Target, the surface-adhesin protein E-like domain-containing protein from Moraxella (possibly one domain of it): MKKFILASLLLASGQMALAANWVSTGISSDVLKETIEVDYDSISAYHFNSYDKDSYYVTAWVKTDFPTAQELSTGKLFRQAKSLWYVDCLGKRVTWGDTVYYGSNGDVVGSIKKSYVNTHSSSNWWDRVRADTIGEDVSEFICGVYDTKSKS

Starting minibinder, 66 residues: ERRMLTEEEKKEFYEEKSGLLKEEYEEEVREAGGSSDEILERLKKKLEDQLKDLKDEIFFNFNFLL

The binder's N-terminal loop lay against target Val31, Leu32 and the stretch from Asp132 to Asp137. Its first helix covered target Trp125 and Asp127, while its second crossed the strands bearing Trp85, Tyr101 and Ile112. Nothing was assayed; all structures and effects on binding are model predictions.

The first candidate was Leu66Ala, at the terminal residue that rested on target Trp96. The predicted verdict was beneficial, and it became the working design. Ala66 only grazed target Thr133, but the pose shifted: binder Leu65 took over Trp96, and binder Asp56 gained a hydrogen bond to the backbone of target Ser73. A smaller terminus probably let the helix seat better.

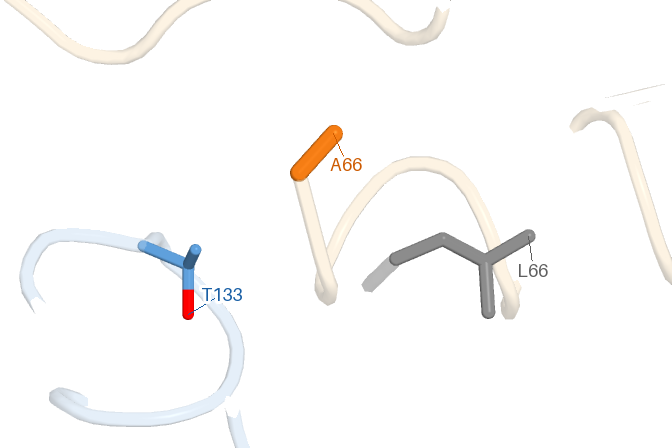
Leu66Ala near target Thr133, with the old binder overlaid on the new pose, the old side chain gray, the new one orange and the target blue. Throughout, dashed lines are the polar contacts of just the one model drawn; the description keeps to bonds found in a majority of the models.

In Glu57Tyr + Phe64Asp, the glutamate had touched target Ile112 and paired with Lys114, and the phenylalanine had lain against target Trp85 and Ile134. Once both were replaced, the modelled interaction was severely undermined, and the pair was dropped. No reliable pose emerged. Losing a salt bridge or putting charge in a hydrophobic patch could each be responsible.

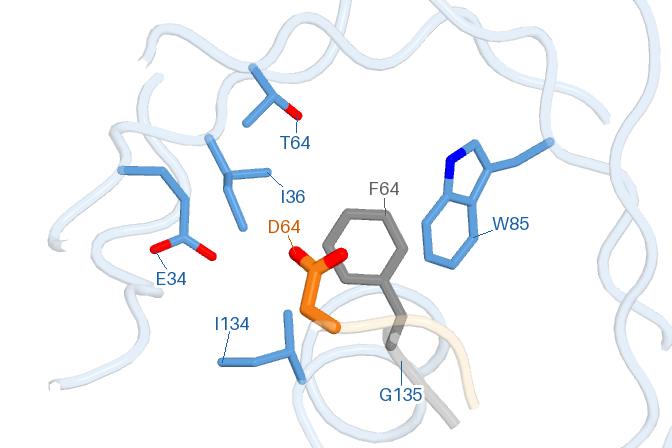
Phe64Asp with target Trp85, Ile134 and Gly135.

Asp53Gln changed a second-helix residue that leaned on target Ile112. Engagement was predicted to be impaired, so the aspartate stayed. Glutamine kept that contact and bonded to the backbone of target Lys113, but binder Asp56 and Phe62 lost contacts with target Ser73 and Trp96, respectively. The new bond may have drawn the helix out of place.

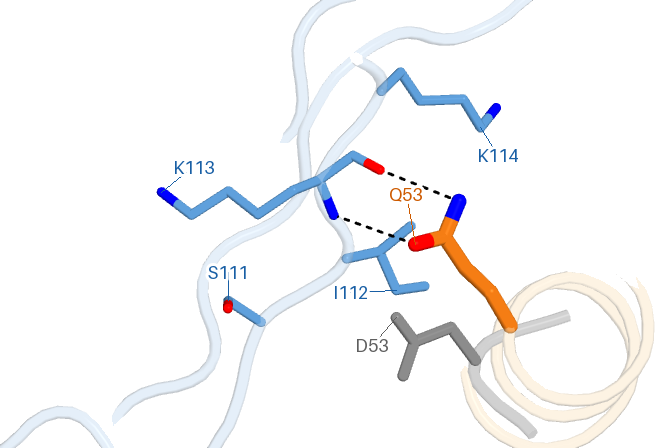
Asp53Gln beside target Ile112 and Lys113.

Glu24Tyr replaced a first-helix residue hydrogen-bonded to target Trp125. The computed effect was inconsequential, and it was not kept. Tyr24 and binder Leu21 both traded Trp125 for target Tyr116, apparently an even exchange.

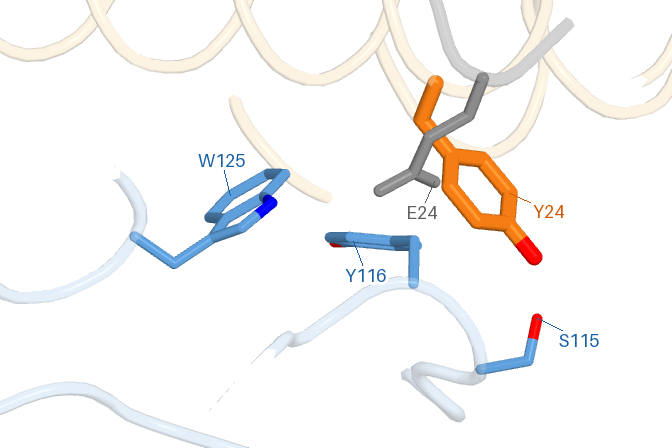
Glu24Tyr with target Tyr116 and Trp125.

Phe13Asp + Phe59Lys replaced rings that only brushed target Asp127 and Gln70, respectively. With both made, the predicted interaction was strengthened, and they were carried forward. Asp13 formed a salt bridge with target Arg130, while Lys59 had no stable partner. Binder Phe60 settled onto target Gln70 and Phe78, and binder Asn61 bonded to target Thr99. Polar residues may suit these peripheral positions, though neither substitution can be credited alone.

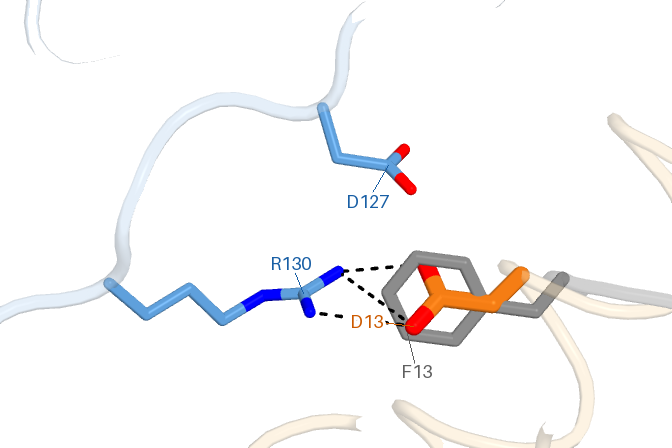
Phe13Asp with target Asp127 and Arg130.

Met4Val shortened a loop residue lying on target Val31. Modelled engagement was enhanced, and valine joined the working design. It barely reached Val31, binder Arg3 replaced Arg2 against target Ile134, and the backbone of binder Leu65 bonded to target Arg130. The benefit may have come from this rearrangement.

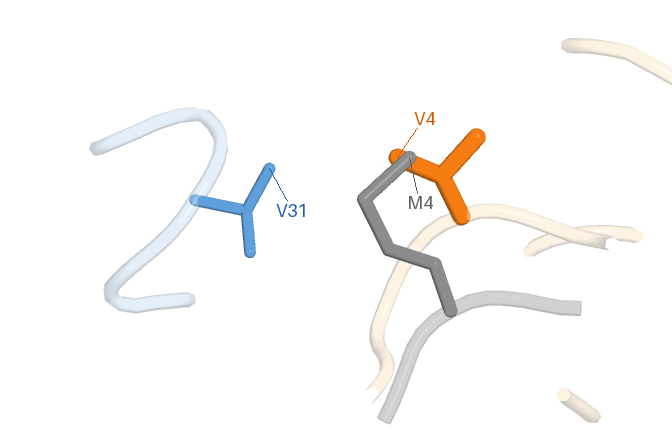
Met4Val near target Val31, with the old binder overlaid on the new pose.

Leu21Tyr enlarged a first-helix residue that sat against target Trp125. The prediction came back strongly detrimental, so leucine remained. Without a dependable pose there were no contacts to explain it, although a rigid phenol may not fit beside the indole.

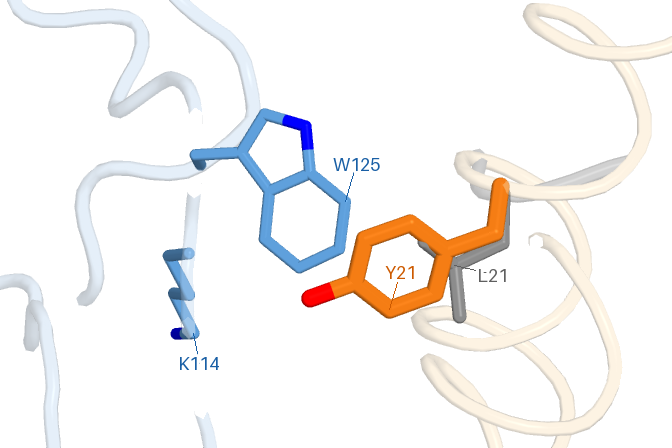
Leu21Tyr overlaid on the earlier pose, with target Lys114 and Trp125.

Arg3Gly removed a side chain touching target Ser29, Val31 and Ile134. The computed interaction grew stronger, and glycine was kept. It made only glancing contacts, but binder Arg2 gained target Ile134 and a salt bridge to Asp137, and binder Val4 reached target Leu32. A flexible residue plausibly helped both neighbours settle.

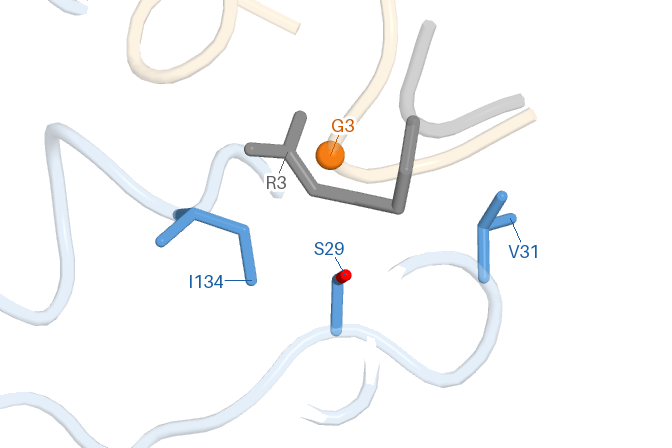
Arg3Gly with target Ser29, Val31 and Ile134.

Arg2Tyr altered the arginine that paired with target Asp137 and bonded to the backbones of Asp132 and Thr133. Engagement was expected to suffer, and arginine stayed. Tyrosine found no lasting contact, and binder Val4 came off target Val31 and Leu32, suggesting that the arginine anchored the whole loop to this acidic patch.

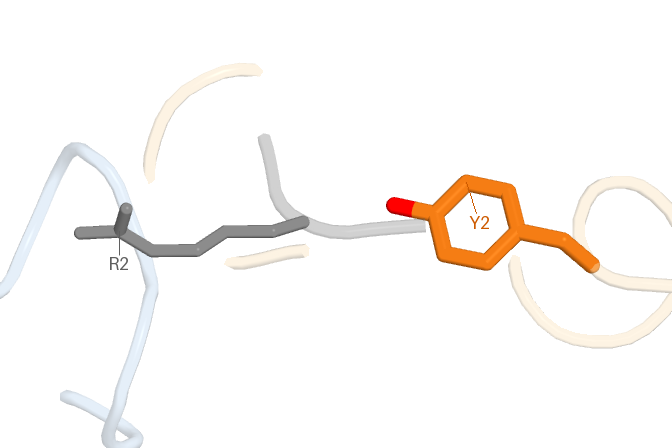
Arg2Tyr, with the old binder overlaid on the new pose and no target residue close enough to draw.

Glu57Val replaced the second-helix partner of target Ile112 and Lys114. The modelled verdict was strongly detrimental, and it was discarded. Valine still touched Ile112 but could not pair with the lysine, so hydrophobic contact alone seemed insufficient here.

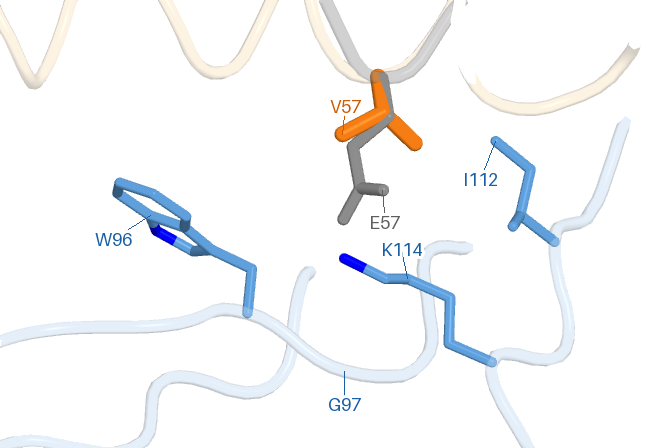
Glu57Val with target Trp96, Ile112 and Lys114.

Glu57Gln swapped the same salt-bridging acid for its amide. This undermined the predicted interaction, so glutamate was retained. Glutamine hydrogen-bonded to target Lys114 but lost Ile112. Its milder penalty than valine's suggests that a neutral bond to the lysine partly replaces the charge pair.

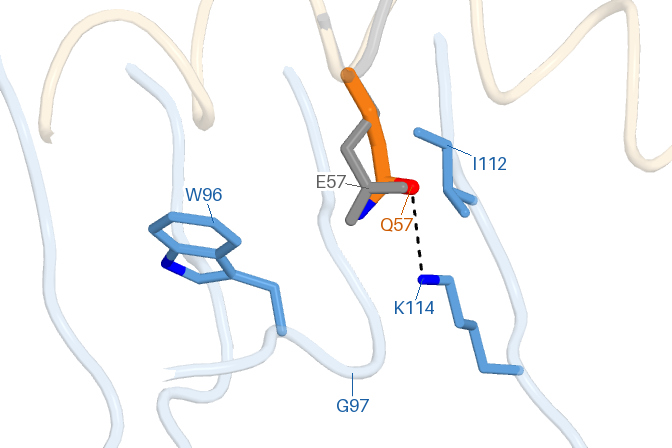
Glu57Gln with target Trp96, Ile112 and Lys114.

Phe64Leu changed a ring nestled among target Trp85, Trp96, Ile134 and Val138, at a residue whose backbone bonded to that of target Gly135. Computed engagement was greatly impaired, and the ring stayed. The pose shifted, leaving leucine just grazing target Arg130. A shorter, branched side chain probably could not fill the pocket.

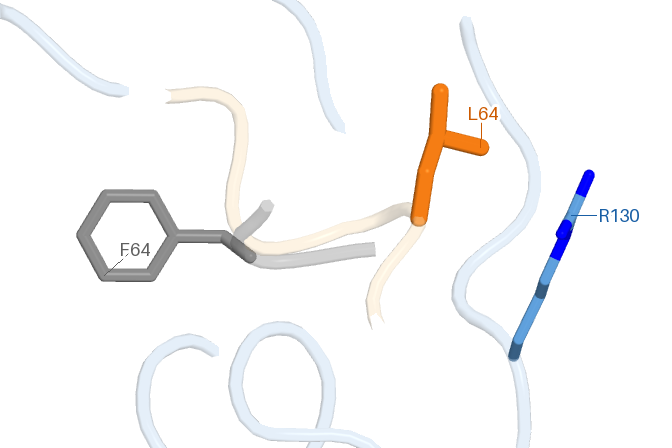
Phe64Leu near target Arg130, with the old binder overlaid on the new pose.

Asn61Gln lengthened a second-helix amide that bonded to target Ser83 and Thr99 and rested on Trp96. It was inconsequential in the prediction and was not adopted. Glutamine lost Thr99 but kept Ser83 and Trp96, which was apparently enough.

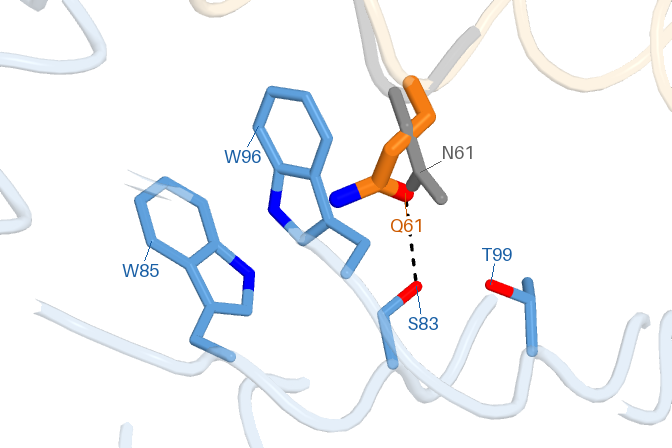
Asn61Gln with target Ser83, Trp96 and Thr99.

Phe64Thr put a small polar residue in place of the ring between target Trp85 and Ile134. The modelled interaction weakened sharply, and the candidate was dropped. Threonine only skimmed target Arg130 and Thr133, likely being too small and polar to hold the pocket.

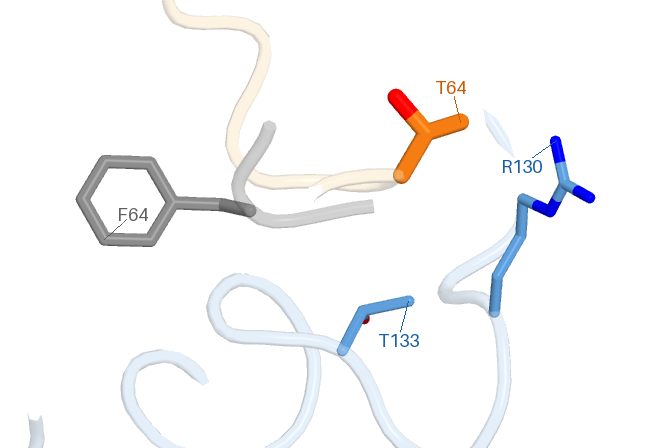
Phe64Thr near target Arg130 and Thr133, with the old binder overlaid on the new pose.

In Val4Met + Lys52Ile, the valine had touched target Val31 and Leu32, while the second-helix lysine had no regular partner. Predicted engagement was impaired, and neither was kept. Met4 made no stable contact, Ile52 brushed target Ser73, and binder Phe64 lost target Trp96 and Val138. This fits the earlier preference for valine, though Ile52 may share the blame.

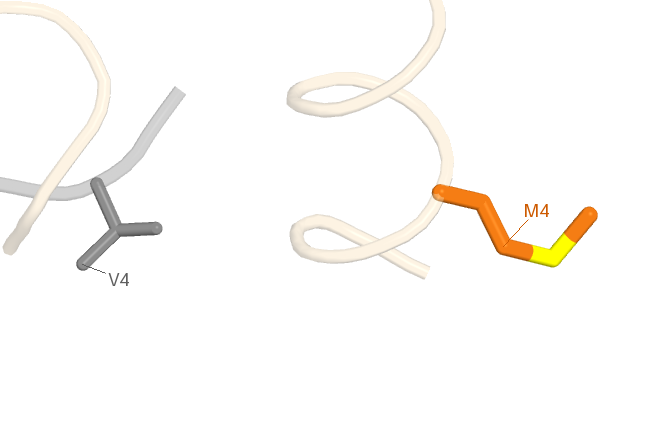
Val4Met, with the old binder overlaid on the new pose and no target residue within drawing range.

Arg2Lys + Asn61Thr changed both the partner of target Asp137 and the amide bonded to target Ser83 and Thr99. The computed verdict was detrimental, and the pair was set aside. Lys2 held nothing steadily, and Thr61 kept only target Trp96. Lysine lacks arginine's forked set of hydrogen-bond donors and threonine has less reach than asparagine, so either could have contributed.

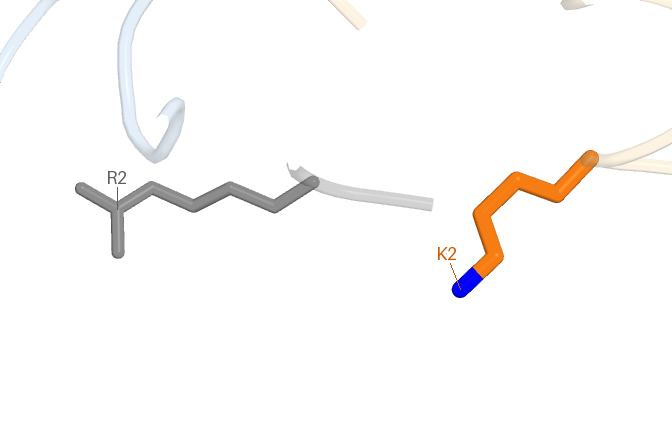
Arg2Lys, with the old binder overlaid on the new pose and no target residue near enough to show.

Phe64Met exchanged the ring in the target's Trp85 pocket for a flexible chain. The predicted interaction was undermined, so phenylalanine remained. Methionine kept target Trp85 and Ile134 and made a backbone bond to the latter, but lost Trp96 and Val138. Its reach may explain why it cost less than leucine or threonine.

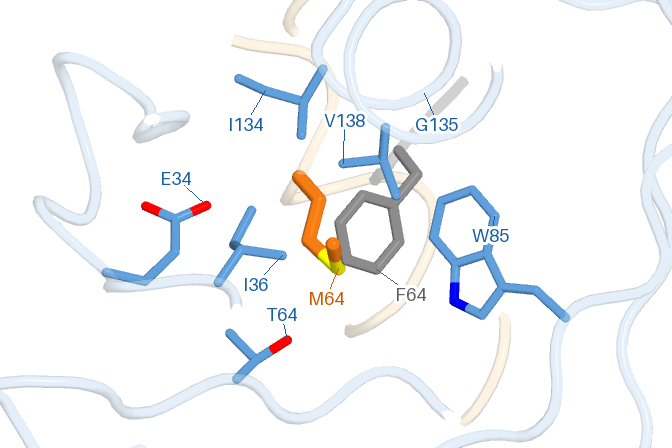
Phe64Met with target Trp85, Ile134, Gly135 and Val138.

In Asp13Phe + Phe62Tyr, the aspartate by now had no steady partner, and the phenylalanine lay on target Trp96. Engagement was expected to be preserved, and the working design stood. Phe13 grazed target Asp127 and Tyr62 kept Trp96, suggesting that the earlier salt bridge from binder position 13 was dispensable, unless the two changes offset each other.

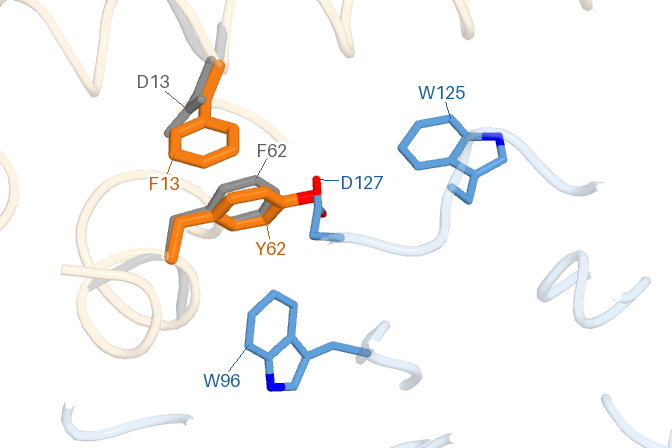
Phe62Tyr and Asp13Phe with target Trp96, Trp125 and Asp127.

The best design overall carried Arg3Gly + Met4Val + Phe13Asp + Phe59Lys + Leu66Ala and was predicted to be far better than the start, with a confidently modelled interface: ERGVLTEEEKKEDYEEKSGLLKEEYEEEVREAGGSSDEILERLKKKLEDQLKDLKDEIKFNFNFLA

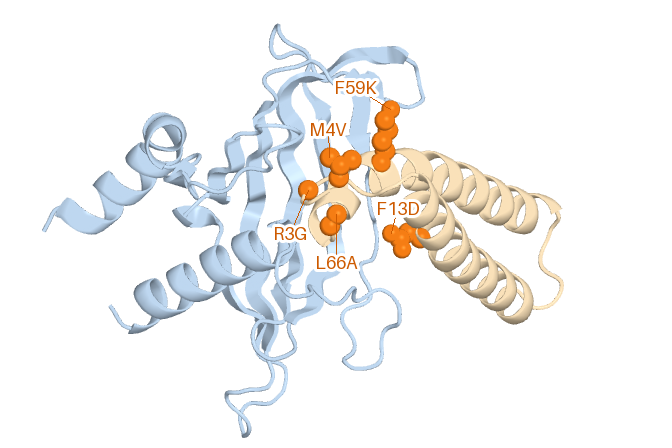
The final complex, with the target pale blue, the binder pale orange and side chains that differ from the start as orange spheres.

For this target, the predictions favor phenylalanine at binder position 64 to fill the pocket of target Trp85, Trp96, Ile134 and Val138, and glutamate at 57 to pair with target Lys114. They also favor arginine at 2 against target Asp132 and Asp137, leucine at 21 on target Trp125, aspartate at 53 beside target Ile112, and probably an amide at 61 that reaches target Ser83. Small residues at binder positions 3, 4 and 66 appear to help their neighbours seat, while 13, 24 and 62 look more tolerant. The changes to avoid are tyrosine at 2 or 21, glutamine at 53, loss of the charge at 57, and loss of the ring at 64, even for another hydrophobic side chain.